Biochemist: Which surface does this nanobody cover on its target, a peptidase S24/S26A/S26B/S26C domain-containing protein from a Halobacteriovoraceae bacterium?

The target sequence is MKITKEEFNKIKSNFKKPRQVKILTGSMDPFIKAGDRVTIRPFNSEDLKEFDTIVFWQDDKLICHFLYKKEVRSDSLVYHTKGLNSKELDSPVNEEQILGVVTAPTLPSWKKFLMRFIF

The starting nanobody is EVQLVESGGGLVQPGGSLRLSCAASGRTFSRYDFGWFRQAPGKGRELVASISHDGRIIYYPDSVEGRFTISRDNAKRMVYLQMNSLRAEDTAVYYCAARIADDIYDPKIYWGQGTQVTVSS

Predicted starting complex, target first:
């Protein structure tokens, strides 16, 4: 499903409370499968941590991937994301592209610990 | 940055034991998560043990659980791998690995040079 930048900006500006969204791809399988519904909350840039799962707009679609790395550029943050099944990072994500943070399902702390060595 | 030097590898008979040591130098030891990896000829690196910076999370894969024990000594800046009931399939080069816990700005893994473990009659 194609989402224009204008449509995304409207969706983001209206997103004030947690809601469920349906994930259409398998890039996070088996953690999140195609067809799964996930709960997301509005984005706050100061709260993001390693291997949080975020939903962001890129290439006319919403993408649900892990946060891998933050990078400071002048006075702004650039976010580097990666799918569970990907060998490469996604194209960099600016704050304005981020819709929200997945709050269900979540990875337990021990899995995040393990992923630091193997992902 | 941290530098890692493994020691304690060698030749051992099946059923025997070895203790590997990893000396860590450089920045604050207590901020690092540590792991032991191994690599047999023609295979990729395999995680065989890991321990969190505070020692509260420890992981072993099924292939070594019950036989291998990871530990850390913050005062001596050492990480250990006690390997018991060794089998021929444990033959590999063993690497110590370190990563600063929860550092989303620099998710770099530091590696040692490796130490050879050979399990043979």
């Amino acid at each position: 499903m194609k989402i224009t930048k204008e449509e995304f900006n409207k969706i983001k500006s209206n997103f004030k409370k947690p809601r469920q969204v349906k994930i259409l791809t398998g890039s996070m399988d088996p953690f999140i499968k195609a067809g799964d519904r996930v709960t997301i909350r509005p984005f706050n840039s100061e709260d993001l941590k390693e291997f949080d799962t975020i939903v962001f707009w890129q290439d006319d679609k919403l993408i649900c991937h892990f946060l891998y790395k933050k990078e400071v550029r002048s006075d702004s943050l650039v976010y580097h994301t990666k799918g569970l099944n990907s060998k490469e990072l996604d194209s960099p994500v600016n704050e304005e592209q981020i819709l929200g943070v997945v709050t269900a399902p979540t990875l337990p702390s021990w899995k995040k610990f393990l992923m630091r060595f193997i992902f | 940055e941290v530098q890692l030097v493994e020691s304690g590898g060698g030749l051992v008979q099946p059923g025997g034991s070895l203790r590997l040591s990893c000396a860590a130098s450089g920045r604050t030891f207590s901020r690092y998560d540590f792991g032991w990896f191994r690599q047999a000829p023609g295979k990729g690196r395999e995680l065989v043990a890991s321990i969190s910076h505070d020692g509260r999370i420890i992981y072993y894969p099924d292939s070594v659980e019950g036989r291998f024990t990871i530990s850390r000594d913050n005062a001596k800046r050492m990480v250990y791998l006690q390997m018991n009931s060794l089998r021929a399939e444990d033959t590999a080069v063993y690497y110590c690995a370190a990563r600063i816990a929860d550092d989303i700005y620099d998710p770099k893994i530091y590696w040692g040079q490796g130490t050879q473990v050979t399990v043979s009659s």

Structural biologist: It covers a largely hydrophobic helical face, including target W110, F113, L114, R116 and F117, while CDR3 reaches the K49–E50 loop and the strand from L67 to V72. Numbering is sequential along each chain, with no antibody scheme. Every structure and binding outcome here is computed, not measured.

Biochemist: Would D33E/D103G/I104L make the nanobody bind any differently?

Structural biologist: Yes, more weakly, by prediction. Binder E33 keeps the salt bridge to target R116, L104 keeps isoleucine's contacts, and G103 adds a backbone hydrogen bond to target E50. Binder D102 loses its salt bridge to R116, which may contribute. The starting design remains the current lead.

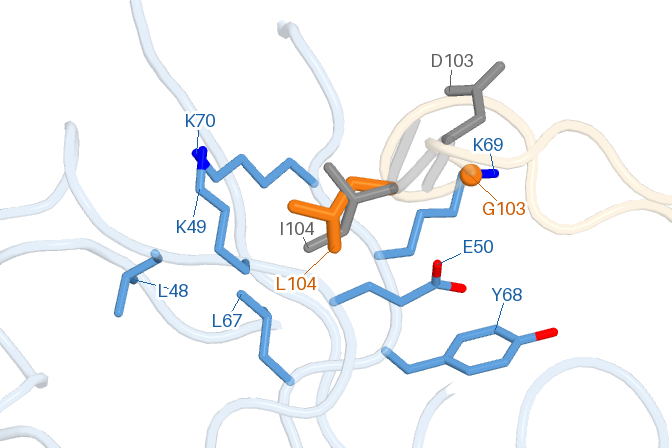
I104L and D103G near target K49, E50 and K70, with old side chains gray, new ones orange and target residues blue. Dashes in these pictures mark polar contacts in a single prediction; the text goes by what most predictions agree on, which may be fewer bonds.

Biochemist: Before I put D33E/I109L on the order sheet, does it hurt binding?

Structural biologist: No, it is predicted to help, and becomes the current lead. E33 in CDR1 still meets target F113, F117 and R116, and L109 in CDR3 still rests against F117. Binder framework residue L47 now reaches F117 too, suggesting snugger packing around that ring, though neither substitution can be credited alone.

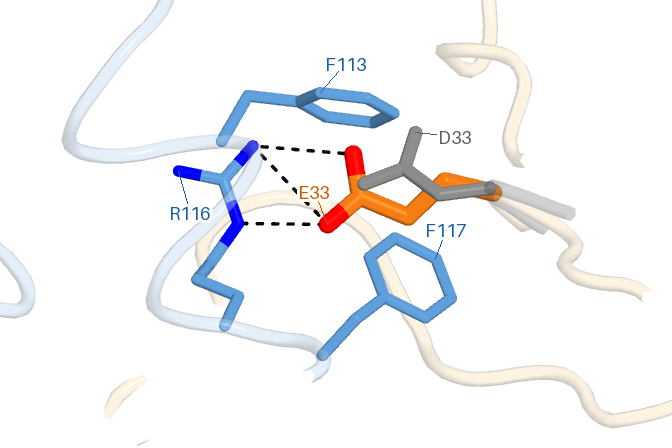
D33E beside target F113, R116 and F117.

Biochemist: Does G35P/S52A/D102N/P107V give the target a stronger partner than the current lead?

Structural biologist: No, a far weaker predicted partner, with no reliable pose. In the lead, binder S52 touches target F113, and P107 lies against target Y68 and K69. Replacing that proline could loosen CDR3, while adding one at 35 could strain the backbone.

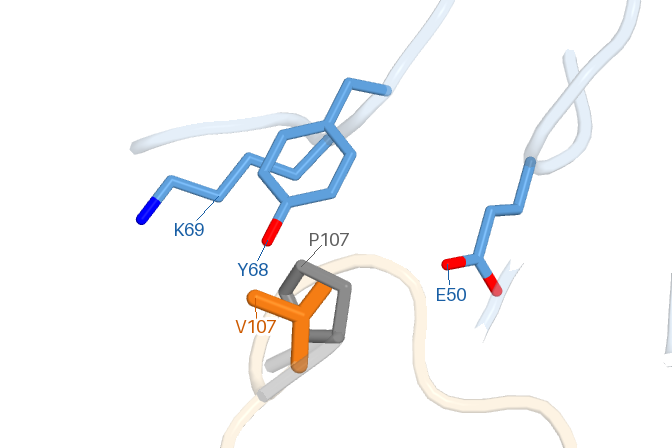
P107V with target E50, Y68 and K69.

Biochemist: Should I57V/R99N/Y105W count as a gain-of-binding candidate?

Structural biologist: No, predicted binding falls sharply, and the placement is uncertain. Asparagine cannot reproduce binder R99's salt bridge to target E50. Valine also shortens a side chain touching target W110 and F113, and tryptophan enlarges one against target K70, V72 and L77. Any could matter.

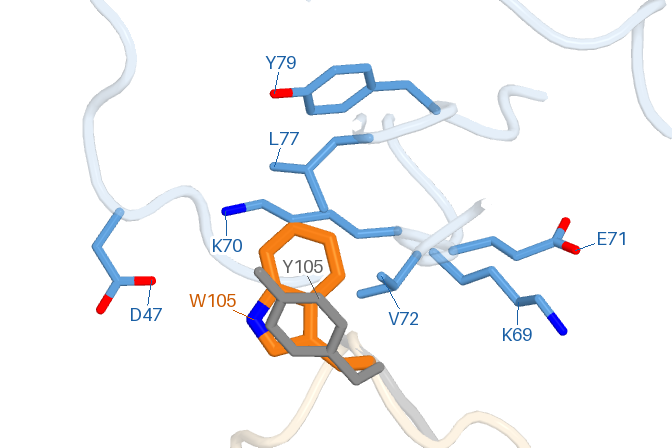
Y105W laid onto the earlier design's pose, near target K70, V72 and L77.

Biochemist: Does S50N/I51N/Y59V/I104M disrupt association with the target?

Structural biologist: Yes, severely in the prediction, leaving no trustworthy arrangement. The lead's S50 fits against target F113 and F117, Y59 against L114, and I104 between the target's loop and strand. Crowding the first site or reshaping the others might spoil the fit.

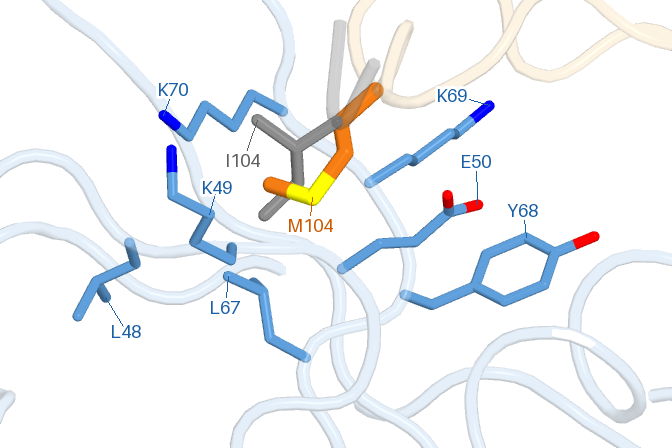
I104M among target K49, E50, L67 and K70.

Biochemist: If the current lead acquired F34Y/R99K/D103G/P107L, which way would binding move?

Structural biologist: Steeply downward, the model suggests, without settling on a pose. Binder F34 and D103 only graze the target, so I suspect the other positions. Lysine keeps R99's charge but lacks its broad guanidinium group, and leucine lacks P107's rigid ring.

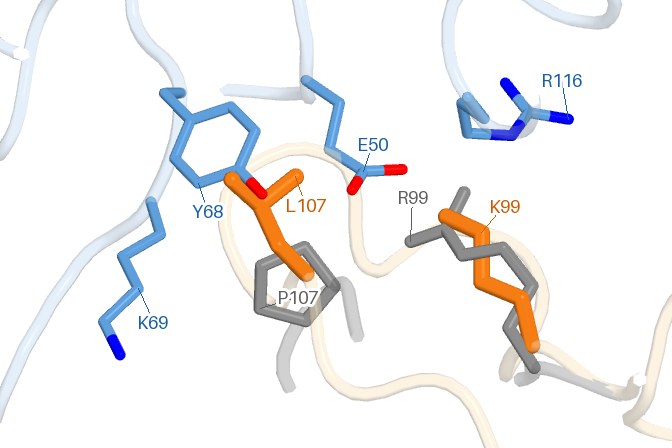
R99K and P107L laid onto the earlier design's pose, with target E50, Y68, K69 and R116.

Biochemist: Would I57M/I100L/D103G/I104L bind any differently from the current lead?

Structural biologist: Yes, more strongly in the model, so all four substitutions carry forward. Flexible M57 in CDR2 adds target S109 to its contacts with W110 and F113. G103 hydrogen-bonds through its backbone to target E50, and binder D102 no longer sits close to that like charge. L104 preserves the packing, L100 makes no lasting contact, and binder Y105 leaves target V72. D103G/I104L also appeared in the first candidate, so context evidently matters.

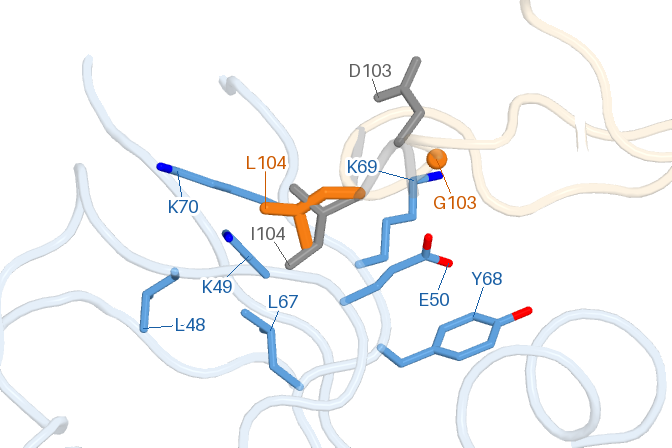
I104L and D103G beside target K49, E50, L67 and K70.

Biochemist: Before I order R99Y/D102P/Y105R/P107V, does it hurt binding?

Structural biologist: Yes, predicted binding suffers badly, and no dependable pose emerges. Tyrosine removes the charge binder R99 offers target E50, and arginine brings positive charge where Y105 meets target K70. Moving a proline from 107 to 102 may also reshape CDR3.

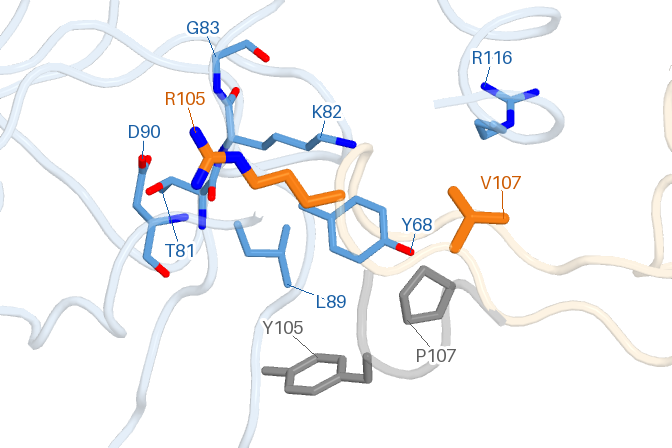
Y105R and P107V laid onto the earlier design's pose, with target Y68, K82, D90 and R116.

Biochemist: Does G35M/R99W/L104N/P107D make a stronger partner for the target?

Structural biologist: No, a much weaker one is expected, with its position unresolved. Binder R99's salt bridge becomes impossible, polar residues replace the nonpolar L104 and P107 along the target strand, and methionine adds bulk near target F117. Their effects cannot be separated.

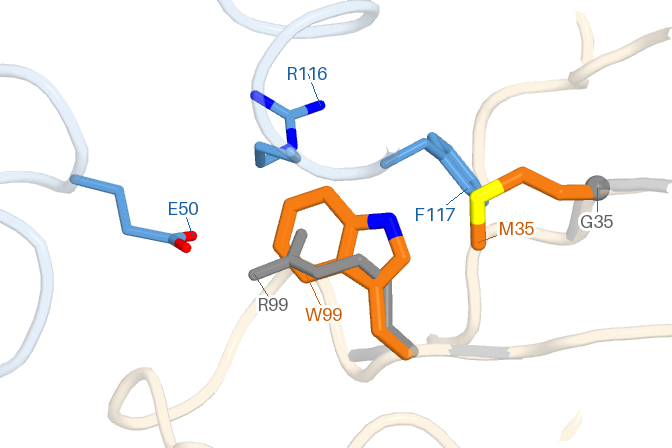
R99W and G35M laid onto the earlier design's pose, near target E50, R116 and F117.

Biochemist: Is G55S/L104I/K108R a gain-of-binding candidate?

Structural biologist: Yes, it gains predicted binding and becomes the current lead. Restored I104 makes leucine's contacts, including the backbone hydrogen bond with target K70, while S55 and R108 have no persistent target contact. Binder Y105 regains target L77, but D102 again approaches target E50. The contacts do not clearly explain the gain.

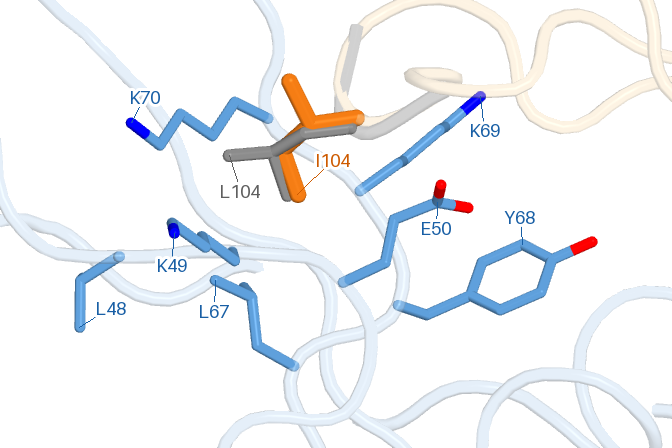
L104I among target K49, E50, L67 and K70.

Biochemist: Does S52G/R99K disrupt the association?

Structural biologist: Yes, greatly, according to the prediction. Binder K99 keeps the salt bridge to target E50 but loses arginine's contact with target F117, and G52 scarcely reaches target F113. Binder M57 picks up target W110, while Y105 loses L77. I infer that keeping the charge is insufficient when packing on the phenylalanines thins.

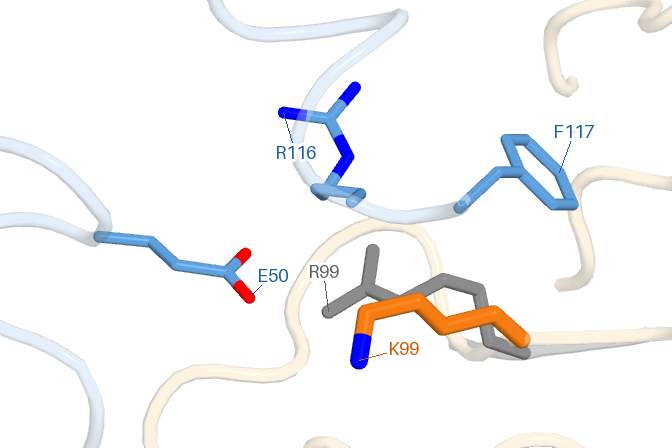
R99K with target E50, R116 and F117.

Biochemist: Suppose the current lead acquires I51L/Y105V. Where does binding go?

Structural biologist: Far downward, most likely, in the model. Binder position 51 only brushes target F113 either way. Y105 lies against target K70 and L77, whereas the short valine merely skims K69 and K70. Losing the ring's reach is the likelier cause.

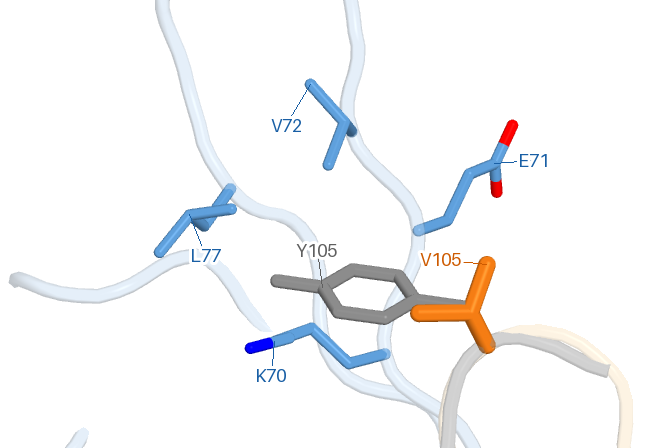
Y105V near target K70, V72 and L77.

Biochemist: Would R99V/I104D change binding?

Structural biologist: Yes, it is computed to be much weaker. Binder D104 forms salt bridges with target K49 and K70, but gives up packing on L67 and K69 and brings negative charge near target E50. Meanwhile, E50 loses its bonds to binder R99 and G103. The new charge pairs apparently cannot repay those losses.

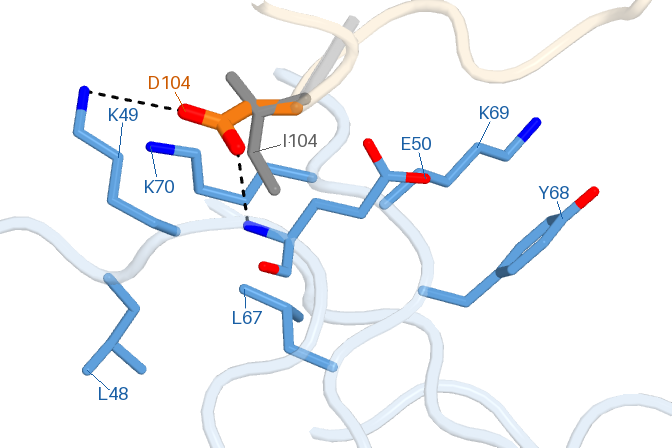
I104D among target K49, E50, L67 and K70.

Biochemist: Before I51Y/D102R goes on the order sheet, does it hurt binding?

Structural biologist: Yes, predicted binding drops heavily, with no convincing pose. Reversing binder D102's charge looks attractive beside target E50, but target R116 could repel the arginine. Bulky tyrosine at 51 might also disturb CDR2. The cause remains open.

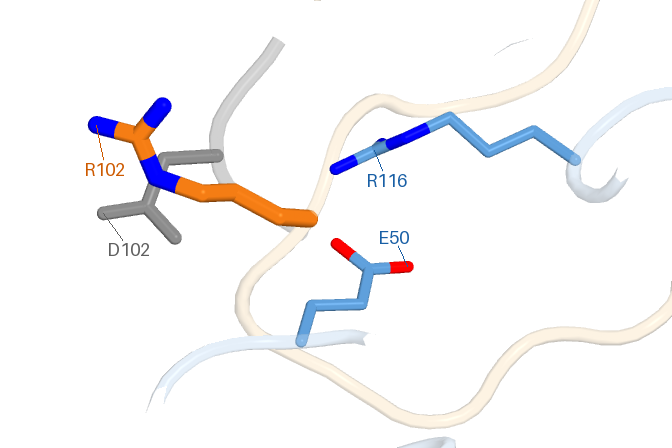
D102R with target E50 and R116.

Biochemist: Does S50T/I104Y offer the target a stronger partner?

Structural biologist: No, a far weaker one in the prediction. Binder T50 still touches target F113 and F117, but Y104 keeps only its packing on target K70, losing the backbone hydrogen bond. Binder G103 also loses its bond to target E50, and L47 leaves F117. The ring probably fits poorly where isoleucine nestles.

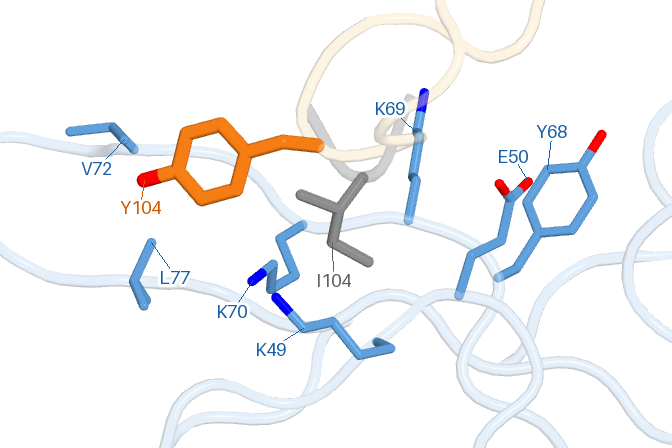
I104Y with target K49, E50, K69 and K70.

Biochemist: Should R31D/E33D/I104L be considered a gain-of-binding candidate?

Structural biologist: No, it loses modelled binding. Binder position 31 has no steady contact either way, and L104 retains isoleucine's partners. The shorter D33 loses the salt bridge to target R116, and binder R99 leaves F117, despite new hydrogen bonds with R116's backbone. Aspartate made that bridge in the starting design, so its reach seems to depend on context.

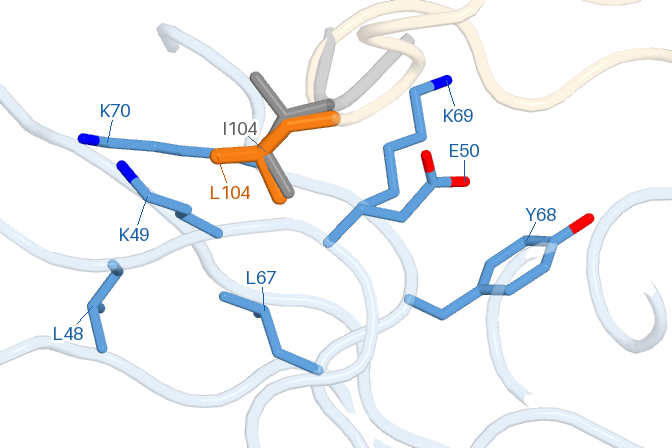
I104L beside target K49, E50, L67 and K70.

Biochemist: Which design is best overall?

Structural biologist: The current lead, carrying D33E/G55S/I57M/I100L/D103G/K108R/I109L. It is predicted to bind far better than the start, with a confidently modelled interface.

Its sequence is EVQLVESGGGLVQPGGSLRLSCAASGRTFSRYEFGWFRQAPGKGRELVASISHDSRMIYYPDSVEGRFTISRDNAKRMVYLQMNSLRAEDTAVYYCAARLADGIYDPRLYWGQGTQVTVSS

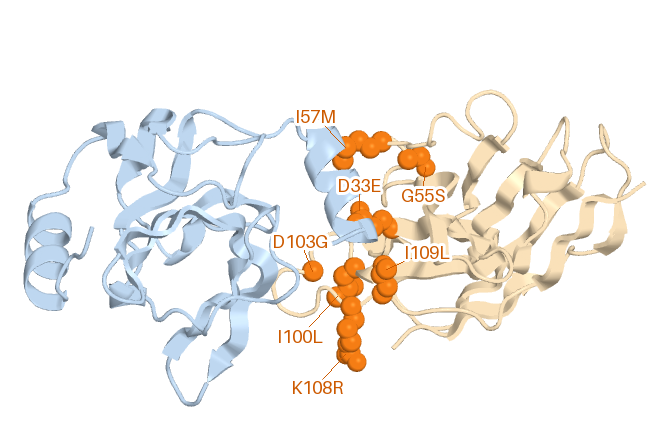
The final complex, with the target pale blue, the binder pale orange and side chains differing from the start as orange spheres.

Biochemist: What does this target want from a binder?

Structural biologist: The predictions favor close packing around target F113 and F117: hydrophobic side chains at binder positions 37, 47, 57, 59 and 109, with small serines at 50 and 52. They favor glutamate at 33 to pair with target R116, and arginine at 99 to pair with target E50 while touching F117.

Along the target's loop and strand, they favor binder G103 for its backbone hydrogen bond, a branched aliphatic residue at 104, tyrosine at 105 and proline at 107. They argue against replacing R99 or P107, shrinking Y105, or putting polar or aromatic residues at 104. Every candidate combines substitutions, so these preferences remain inferences, but preserving the packing looks more valuable than trading it for extra salt bridges.